# Fitting a minibinder to a DfsB family protein

How can a small protein fit a surface that mixes broad aromatic rings with charged and polar groups? The target, a DfsB family protein from Alphaproteobacteria, presents tryptophans, arginines, histidines and asparagines across its helices and loops. A binder has to cover the rings while finding partners for the polar groups it buries.

All structures and outcomes here are computed, and none is measured in an assay. Each candidate adds substitutions to the baseline, the best design so far, and is compared with it.

Target sequence: MAATTRDELPATNLKEYRKLEALIADLSGEQATIKDDDDTSIKDVIGHRAHWIDLFLGRYEDGQAGKEVSFPAPGYKWNQLKAYNAALREAQAGLSWDEAREPLSANHARLVAFVTRHDDADLYGGPMQGASNDWTPGRWAQAAGPSHCRSAAKHIRQILKRRAR

Starting binder, 66 residues: MKTKEELEALFDYYIDNVAEISGGEPEGIMYVLSKILTFEELKALAEVEGLKYTDEEIQAILDFNQ

Modelled complex:
């Protein structure tokens, strides 16, 4: 997803979330928990997006507080993303489909509030504090929210298409 | 050699279409794209995306997939 502007970010965030939610709204727990060849279910796709919104919001809070920010997550380096995400799937394995959806809904609401309460200077005025790159808080928020929802929806549509054959 | 615009478009395409990508963040995408980009293209992508990588770090990303 190409970078959004300050004016585009709130609407894009709502649009991509609503598309994802509409896609999963009528799925049963049985449909959502079937594992594909990559050890990944629709439930796992949803749990992943919920978790990474929380990671973004935590990074922002820690950076603003002057704390050290760990990327991609505490105890992991960027070359360990597969291992991190596999550990996340294992940690989430005990959740039902309904339990896995709740954090996505809650964290989307937190992200909406974040985008709404921060002005243009906060979101796009300069690099996010504590990050090792030049991405602004708005750009990180876009990655965690609308970009991640869009890729999740594409992945879930591919899963459903494969099962229908 | 891909242009800056072509590298940005490739980054955006991979964010939208790669199922395993965590957050679509530039540091993570570097490891995915290192499978198909040259050293110079990865270095150019890092600059476009505001990453502060040394040549040694770019080479380490390439070596990770070798």

## 1. E27M/L51N

Binder E27, in helix 2, lies against the target's W78 and hydrogen-bonds to its N133, which binder loop residue L51 also touches. Does E27M/L51N strengthen or weaken the modelled complex?

Prediction: It weakens it greatly, and the baseline stays. No reliable binding arrangement emerges. Both substitutions alter neighbours of target N133, so either could be responsible.

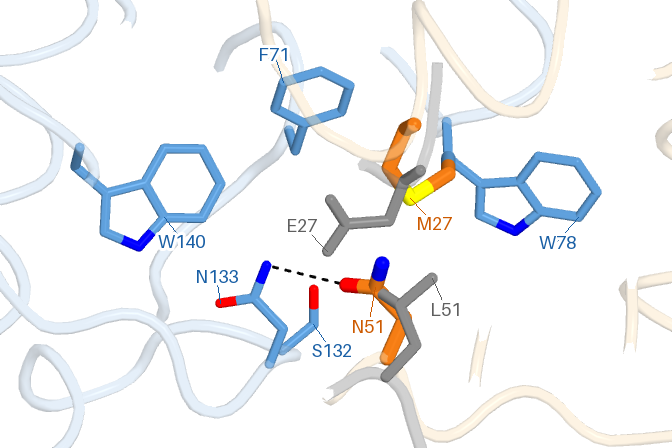
E27M/L51N near target W78 and N133, with old side chains in gray, new ones in orange and target residues in blue. The close-ups each come from a single predicted structure, whose polar contacts are dashed; the description keeps to bonds found in a majority of the models.

## 2. E20K/S22M

In the loop after binder helix 1, E20 forms a salt bridge with target R89, while S22 touches target W52 and L81 and hydrogen-bonds to N85. True or false: E20K/S22M weakens predicted binding.

Prediction: True, and the candidate is dropped. K20 pairs with target D38 instead, M22 rests on target L81 and K82, and binder D16 loses its salt bridge to target R150. The new contacts apparently do not repay those surrendered.

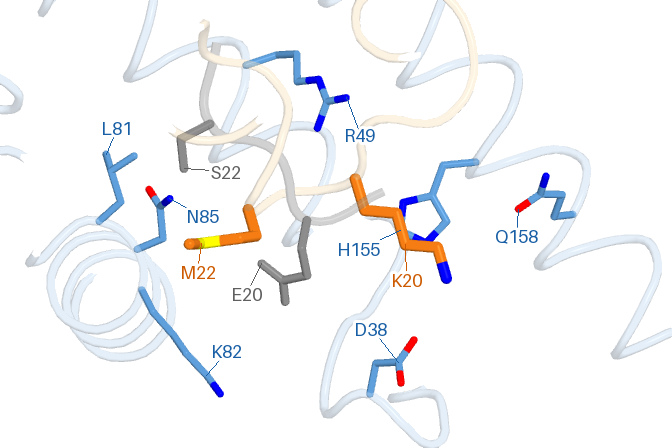
E20K/S22M with target D38, R49, L81, K82, N85 and H155.

## 3. E27S

Binder E27 spans the target's W78 and N133. What happens to computed binding if we go with E27S alone?

Prediction: It gets much weaker, with no dependable placement of the binder, so E27 stays. Serine is probably too short to do glutamate's job of covering the ring and reaching the asparagine.

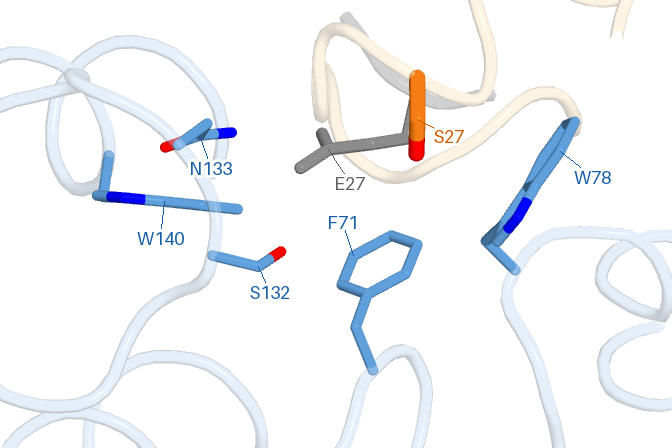
E27S with target F71, W78, S132, N133 and W140.

## 4. S22A/G23S

Binder S22 contacts target W52, L81 and N85, while its loop neighbour G23 makes a backbone hydrogen bond to target H148. Would S22A/G23S be a stronger or a weaker candidate in the model?

Prediction: Stronger, it seems, and it becomes the baseline. A22 only grazes L81, but S23 takes over the W52 and L81 packing and the N85 hydrogen bond while keeping the H148 bond. Binder E20 gains a salt bridge with target R49. The serine may be better placed here, though the substitutions arrive together.

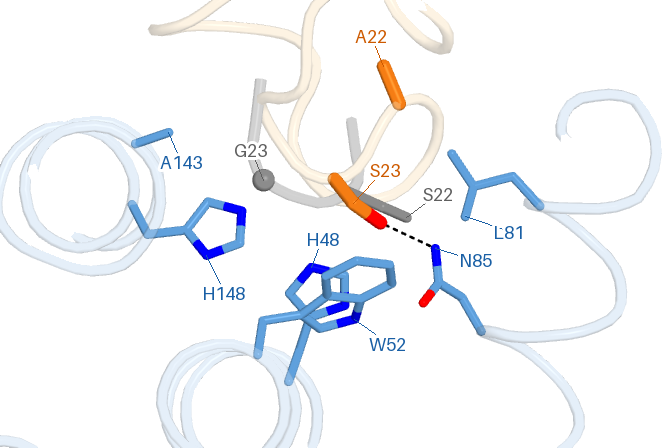
S22A/G23S with target W52, L81, N85 and H148.

## 5. S23Q

Binder S23 sits against target W52 and L81 and bonds to N85 and H148. Does S23Q strengthen or weaken the modelled complex?

Prediction: It weakens it sharply, so serine stays. Q23 keeps both bonds and adds one to target H48, but leaves W52, and binder E20 loses target R49. The longer side chain probably shifts the loop, at a cost that an extra hydrogen bond cannot cover.

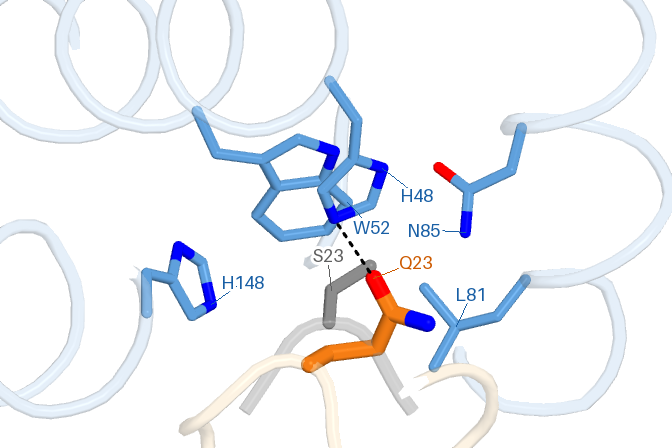
S23Q with target H48, W52, L81, N85 and H148.

## 6. I21E/K52H

Binder I21 only brushes target L81 and N85. In the loop after helix 3, binder K52 forms a salt bridge with target D134. True or false: I21E/K52H weakens predicted binding.

Prediction: False, it strengthens it, and both substitutions join the baseline. H52 lies against target N133 and D134 and hydrogen-bonds to D134 and the S132 backbone, while E21 hardly meets the target. Histidine's closer fit is a plausible reason, but its share is not isolated.

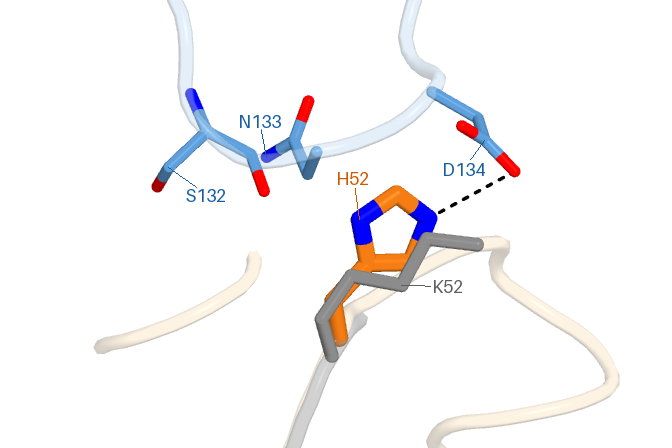
K52H with target S132, N133 and D134.

## 7. I15Q

In binder helix 1, I15 lightly touches several target residues, including M1, W135 and S147. What happens to computed binding with I15Q?

Prediction: It is roughly unchanged, and I15 stays. Q15 hydrogen-bonds to the target's M1 backbone and touches its S147, but binder N17 loses target K154. These changes may cancel.

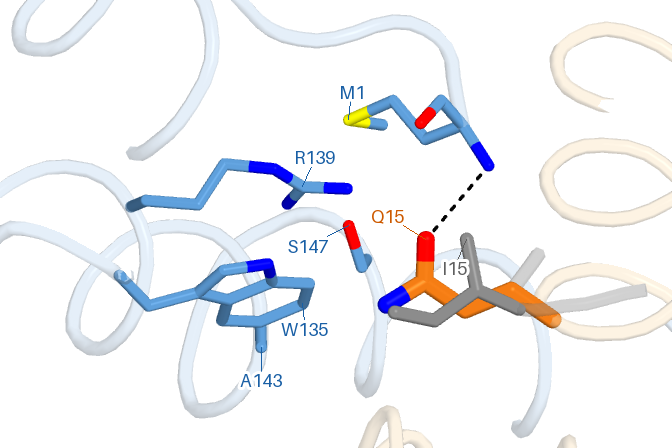
I15Q with target M1, W135, R139, A143 and S147.

## 8. E49I/L51H

Binder E49, in helix 3, makes a backbone hydrogen bond to target W135, and binder L51 rests on target N133. Would E49I/L51H be a stronger or a weaker candidate in the model?

Prediction: Much weaker, it seems, and it is set aside. H51 touches target S132 and N133, but I49 lacks the W135 bond, and binder D12 and D16 lose contacts with target M1. Losing a backbone bond suggests that the chain itself has moved.

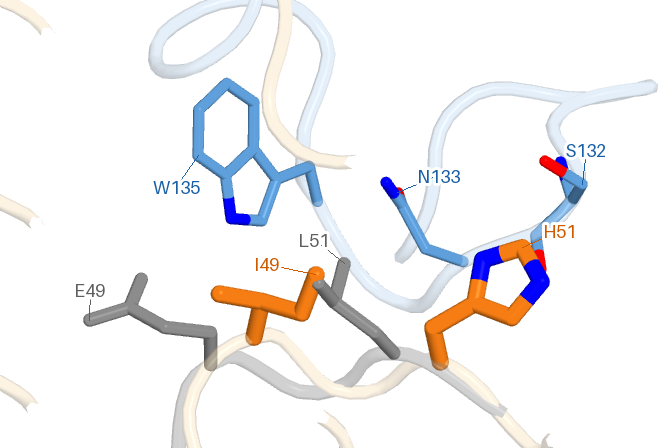
E49I/L51H with target S132, N133 and W135.

## 9. E25S/L51N

Binder loop residue E25 lies among target W52, W78 and W140 and forms a salt bridge with R59. Binder L51 touches target N133. Does E25S/L51N strengthen or weaken the modelled complex?

Prediction: It weakens it substantially, and the baseline holds. S25 touches target F71 and W140 but gives up W52, W78 and R59, while N51 scarcely reaches N133. Serine lacks the length and charge that seem to suit this pocket, although L51N may contribute too.

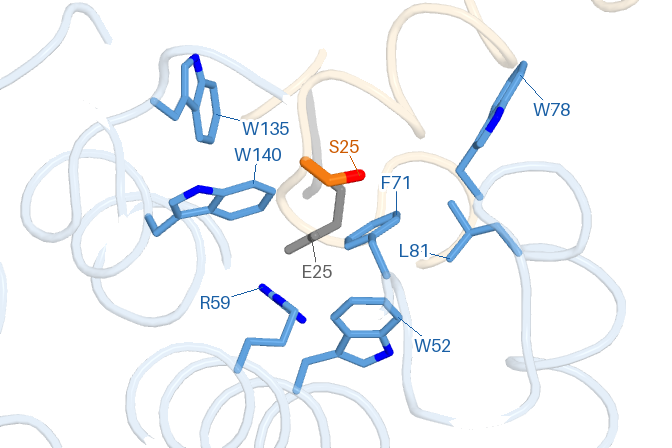
E25S with target W52, R59, F71, W78 and W140.

## 10. D12Y/L51Y

Binder D12, in helix 1, touches target M1 and A2, with a backbone hydrogen bond to M1. Binder L51 meets target N133. True or false: D12Y/L51Y weakens predicted binding.

Prediction: True, by a wide margin, so neither is kept. Y12 hydrogen-bonds to target R139 and Y51 reaches target W135, but the M1 backbone bond goes and binder E25 leaves target W140. The bulky rings may unsettle the wider fit.

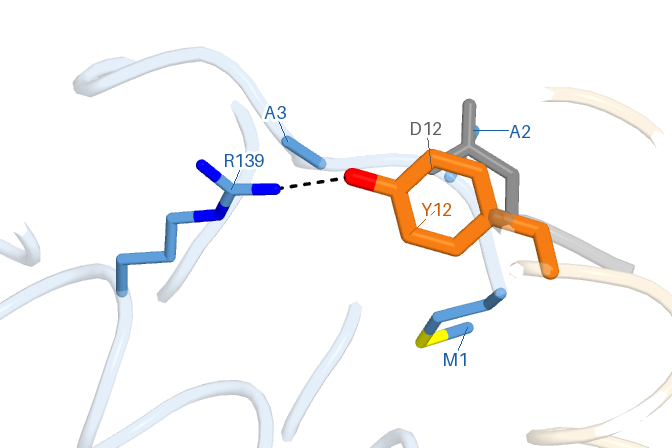
D12Y with target M1, A2, A3 and R139.

## 11. F11M/S23K

Binder F11, in helix 1, packs against target W135, and binder S23 engages target W52, N85 and H148. What happens to computed binding if we go with F11M/S23K?

Prediction: It falls steeply, and the candidate is dropped. Neither new side chain keeps a lasting contact with the target. Methionine lacks the flat aromatic face, and lysine is probably too long for serine's niche.

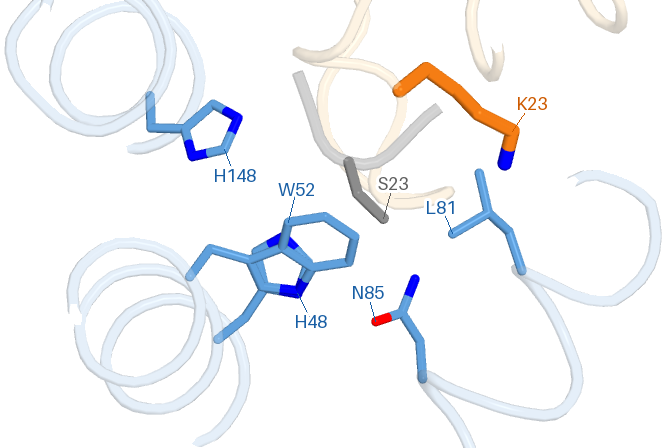
S23K with target H48, W52, L81, N85 and H148.

## 12. E27D/F64L

Binder E27 contacts target W78 and N133, and binder F64, in helix 4, rests on target N79. Would E27D/F64L be a stronger or a weaker candidate in the model?

Prediction: Weaker, it seems, so the baseline stands. D27 still touches W78 but misses the N133 bond, L64 only skims N79, and binder Y31 loses both W78 and N79. Keeping the charge may not be enough when the side chain is shorter, though F64L clouds the comparison.

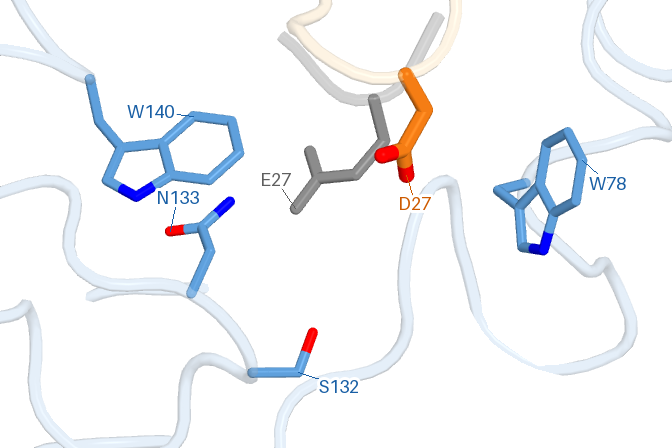
E27D with target W78, S132, N133 and W140.

## 13. D16E/E27K

Binder D16, in helix 1, forms a salt bridge with target R150 and hydrogen-bonds to M1, S147 and S151. Binder E27 meets target W78 and N133. Does D16E/E27K strengthen or weaken the modelled complex?

Prediction: It weakens it greatly and is not carried forward. E16 keeps R150 and S147 but loses M1 and S151, and K27 touches W78 without bonding to N133. Disrupted hydrogen bonding at either site could explain the drop.

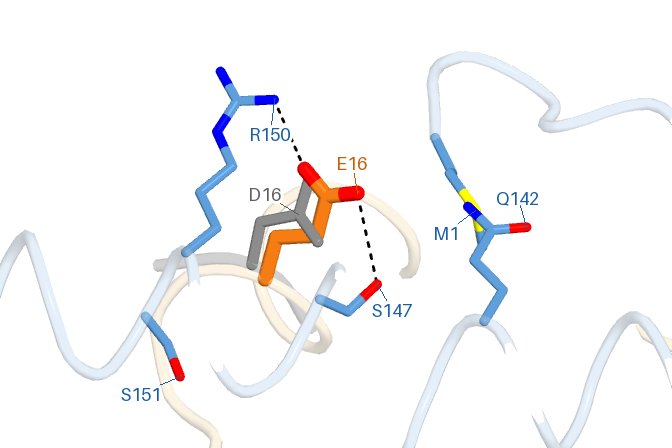
D16E with target M1, S147, R150 and S151.

## 14. H52D

Binder H52 lies along the target's loop from S132 to D134. True or false: H52D weakens predicted binding.

Prediction: True, severely, so histidine stays. The complex has no trustworthy arrangement. Aspartate would put a negative charge beside target D134, a likely repulsion that both lysine and histidine avoid.

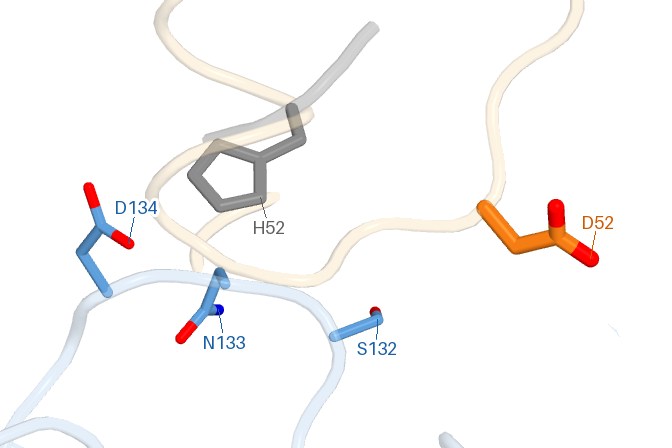
H52D, laid onto the baseline's pose, with target S132, N133 and D134.

## 15. D16A/F64L

Binder D16 engages target M1, S147, R150 and S151, and binder F64 touches target N79. What happens to computed binding with D16A/F64L?

Prediction: It gets far weaker, and the baseline is unchanged. L64 still rests on N79, but A16 merely brushes S151. Removing the carboxylate and its network is the likelier cause, although D16A is not tested alone.

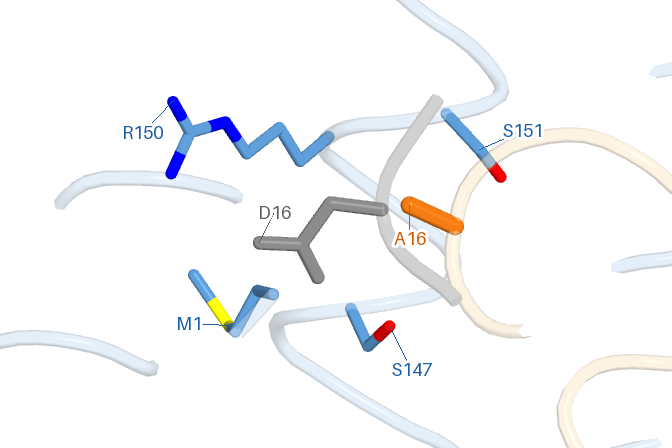
D16A with target M1, S147, R150 and S151.

## 16. A22S

Binder loop residue A22 makes only glancing contact with target L81. Would A22S be a stronger or a weaker candidate in the model?

Prediction: Stronger, it seems, and it becomes the baseline. S22 also just grazes L81, while binder S23 regains packing against that residue. The contacts explain little, but serine may favor a useful loop shape. This reversal hints that G23S drove the gain in candidate 4.

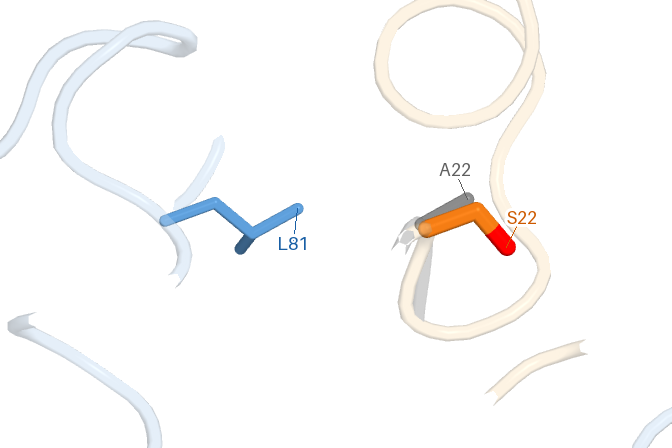
A22S with target L81.

## 17. S23R/H52K

Binder S23 fits among target W52, L81, N85 and H148, and binder H52 contacts target N133 and D134. Does S23R/H52K strengthen or weaken the modelled complex?

Prediction: It weakens it heavily and is set aside. K52 forms a salt bridge with D134 but leaves N133. R23 abandons W52 and L81, reaches target H48 and S151, and comes near the positively charged target R49. Excess length and repulsion are plausible causes, though H52K may add to the loss.

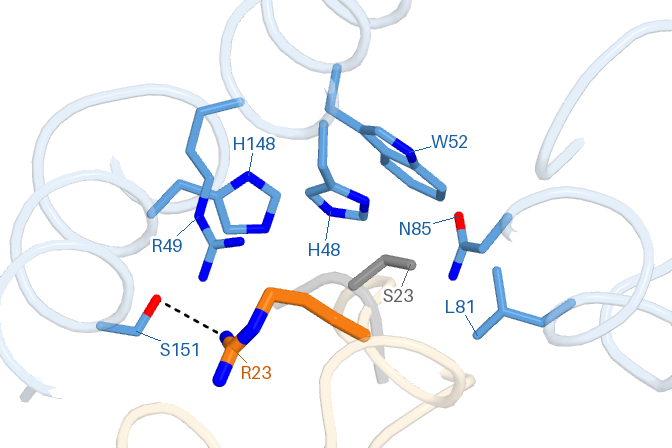
S23R with target H48, R49, W52, L81, N85, H148 and S151.

## 18. E21K/E27V

Binder E21 lightly touches target L81, and binder E27 contacts target W78 and N133. True or false: E21K/E27V weakens predicted binding.

Prediction: True, by a large amount, so the baseline remains. K21 finds no stable partner. V27 touches W78 and L81 but has no side-chain group to bond with N133, and binder E25 and Y31 both lose W78. Hydrophobic contact alone seems a poor replacement for glutamate, though E21K is not ruled out.

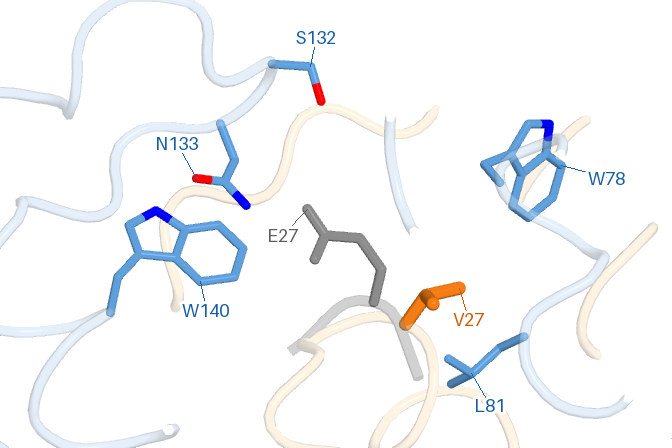
E27V with target W78, L81, S132, N133 and W140.

## The resulting design

The best design is candidate 16, which differs from the start by I21E/G23S/K52H. It is predicted to bind far better than the start, with a confidently modelled interface.

Final sequence: MKTKEELEALFDYYIDNVAEESSGEPEGIMYVLSKILTFEELKALAEVEGLHYTDEEIQAILDFNQ

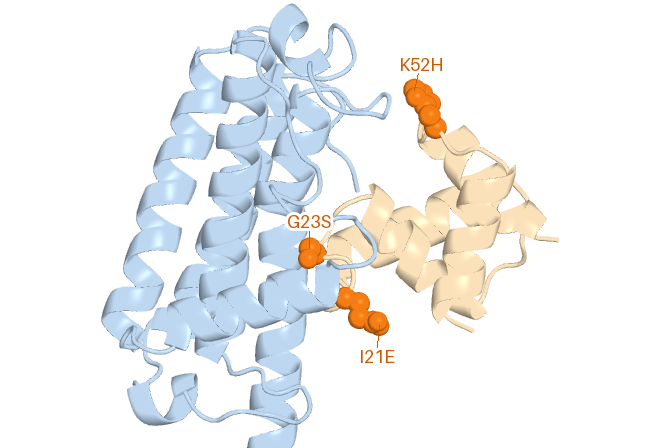
The final complex, with the target in pale blue, the binder in pale orange and side chains that differ from the start as orange spheres.

## What does this target want from a binder?

The predictions favor glutamate at binder position 27, long enough to cover target W78 and bond to N133. They favor a small serine at 23, among target W52, L81, N85 and H148, with another serine beside it at 22. At binder position 52 they favor histidine, or at least a hydrogen-bond donor for target D134.

With less certainty, because the evidence comes from paired substitutions, they favor keeping binder E25 between the target's tryptophans and R59, D16 at target R150 and S147, F11 on target W135, L51 on target N133 and F64 on target N79. Binder position 15 tolerates either isoleucine or glutamine.

The predictions argue against long side chains at binder position 23, an acid at 52, and shortening the acidic side chains or removing their charge at 16, 25 and 27. New contacts offer little when they displace the ones that already hold the modelled interface together.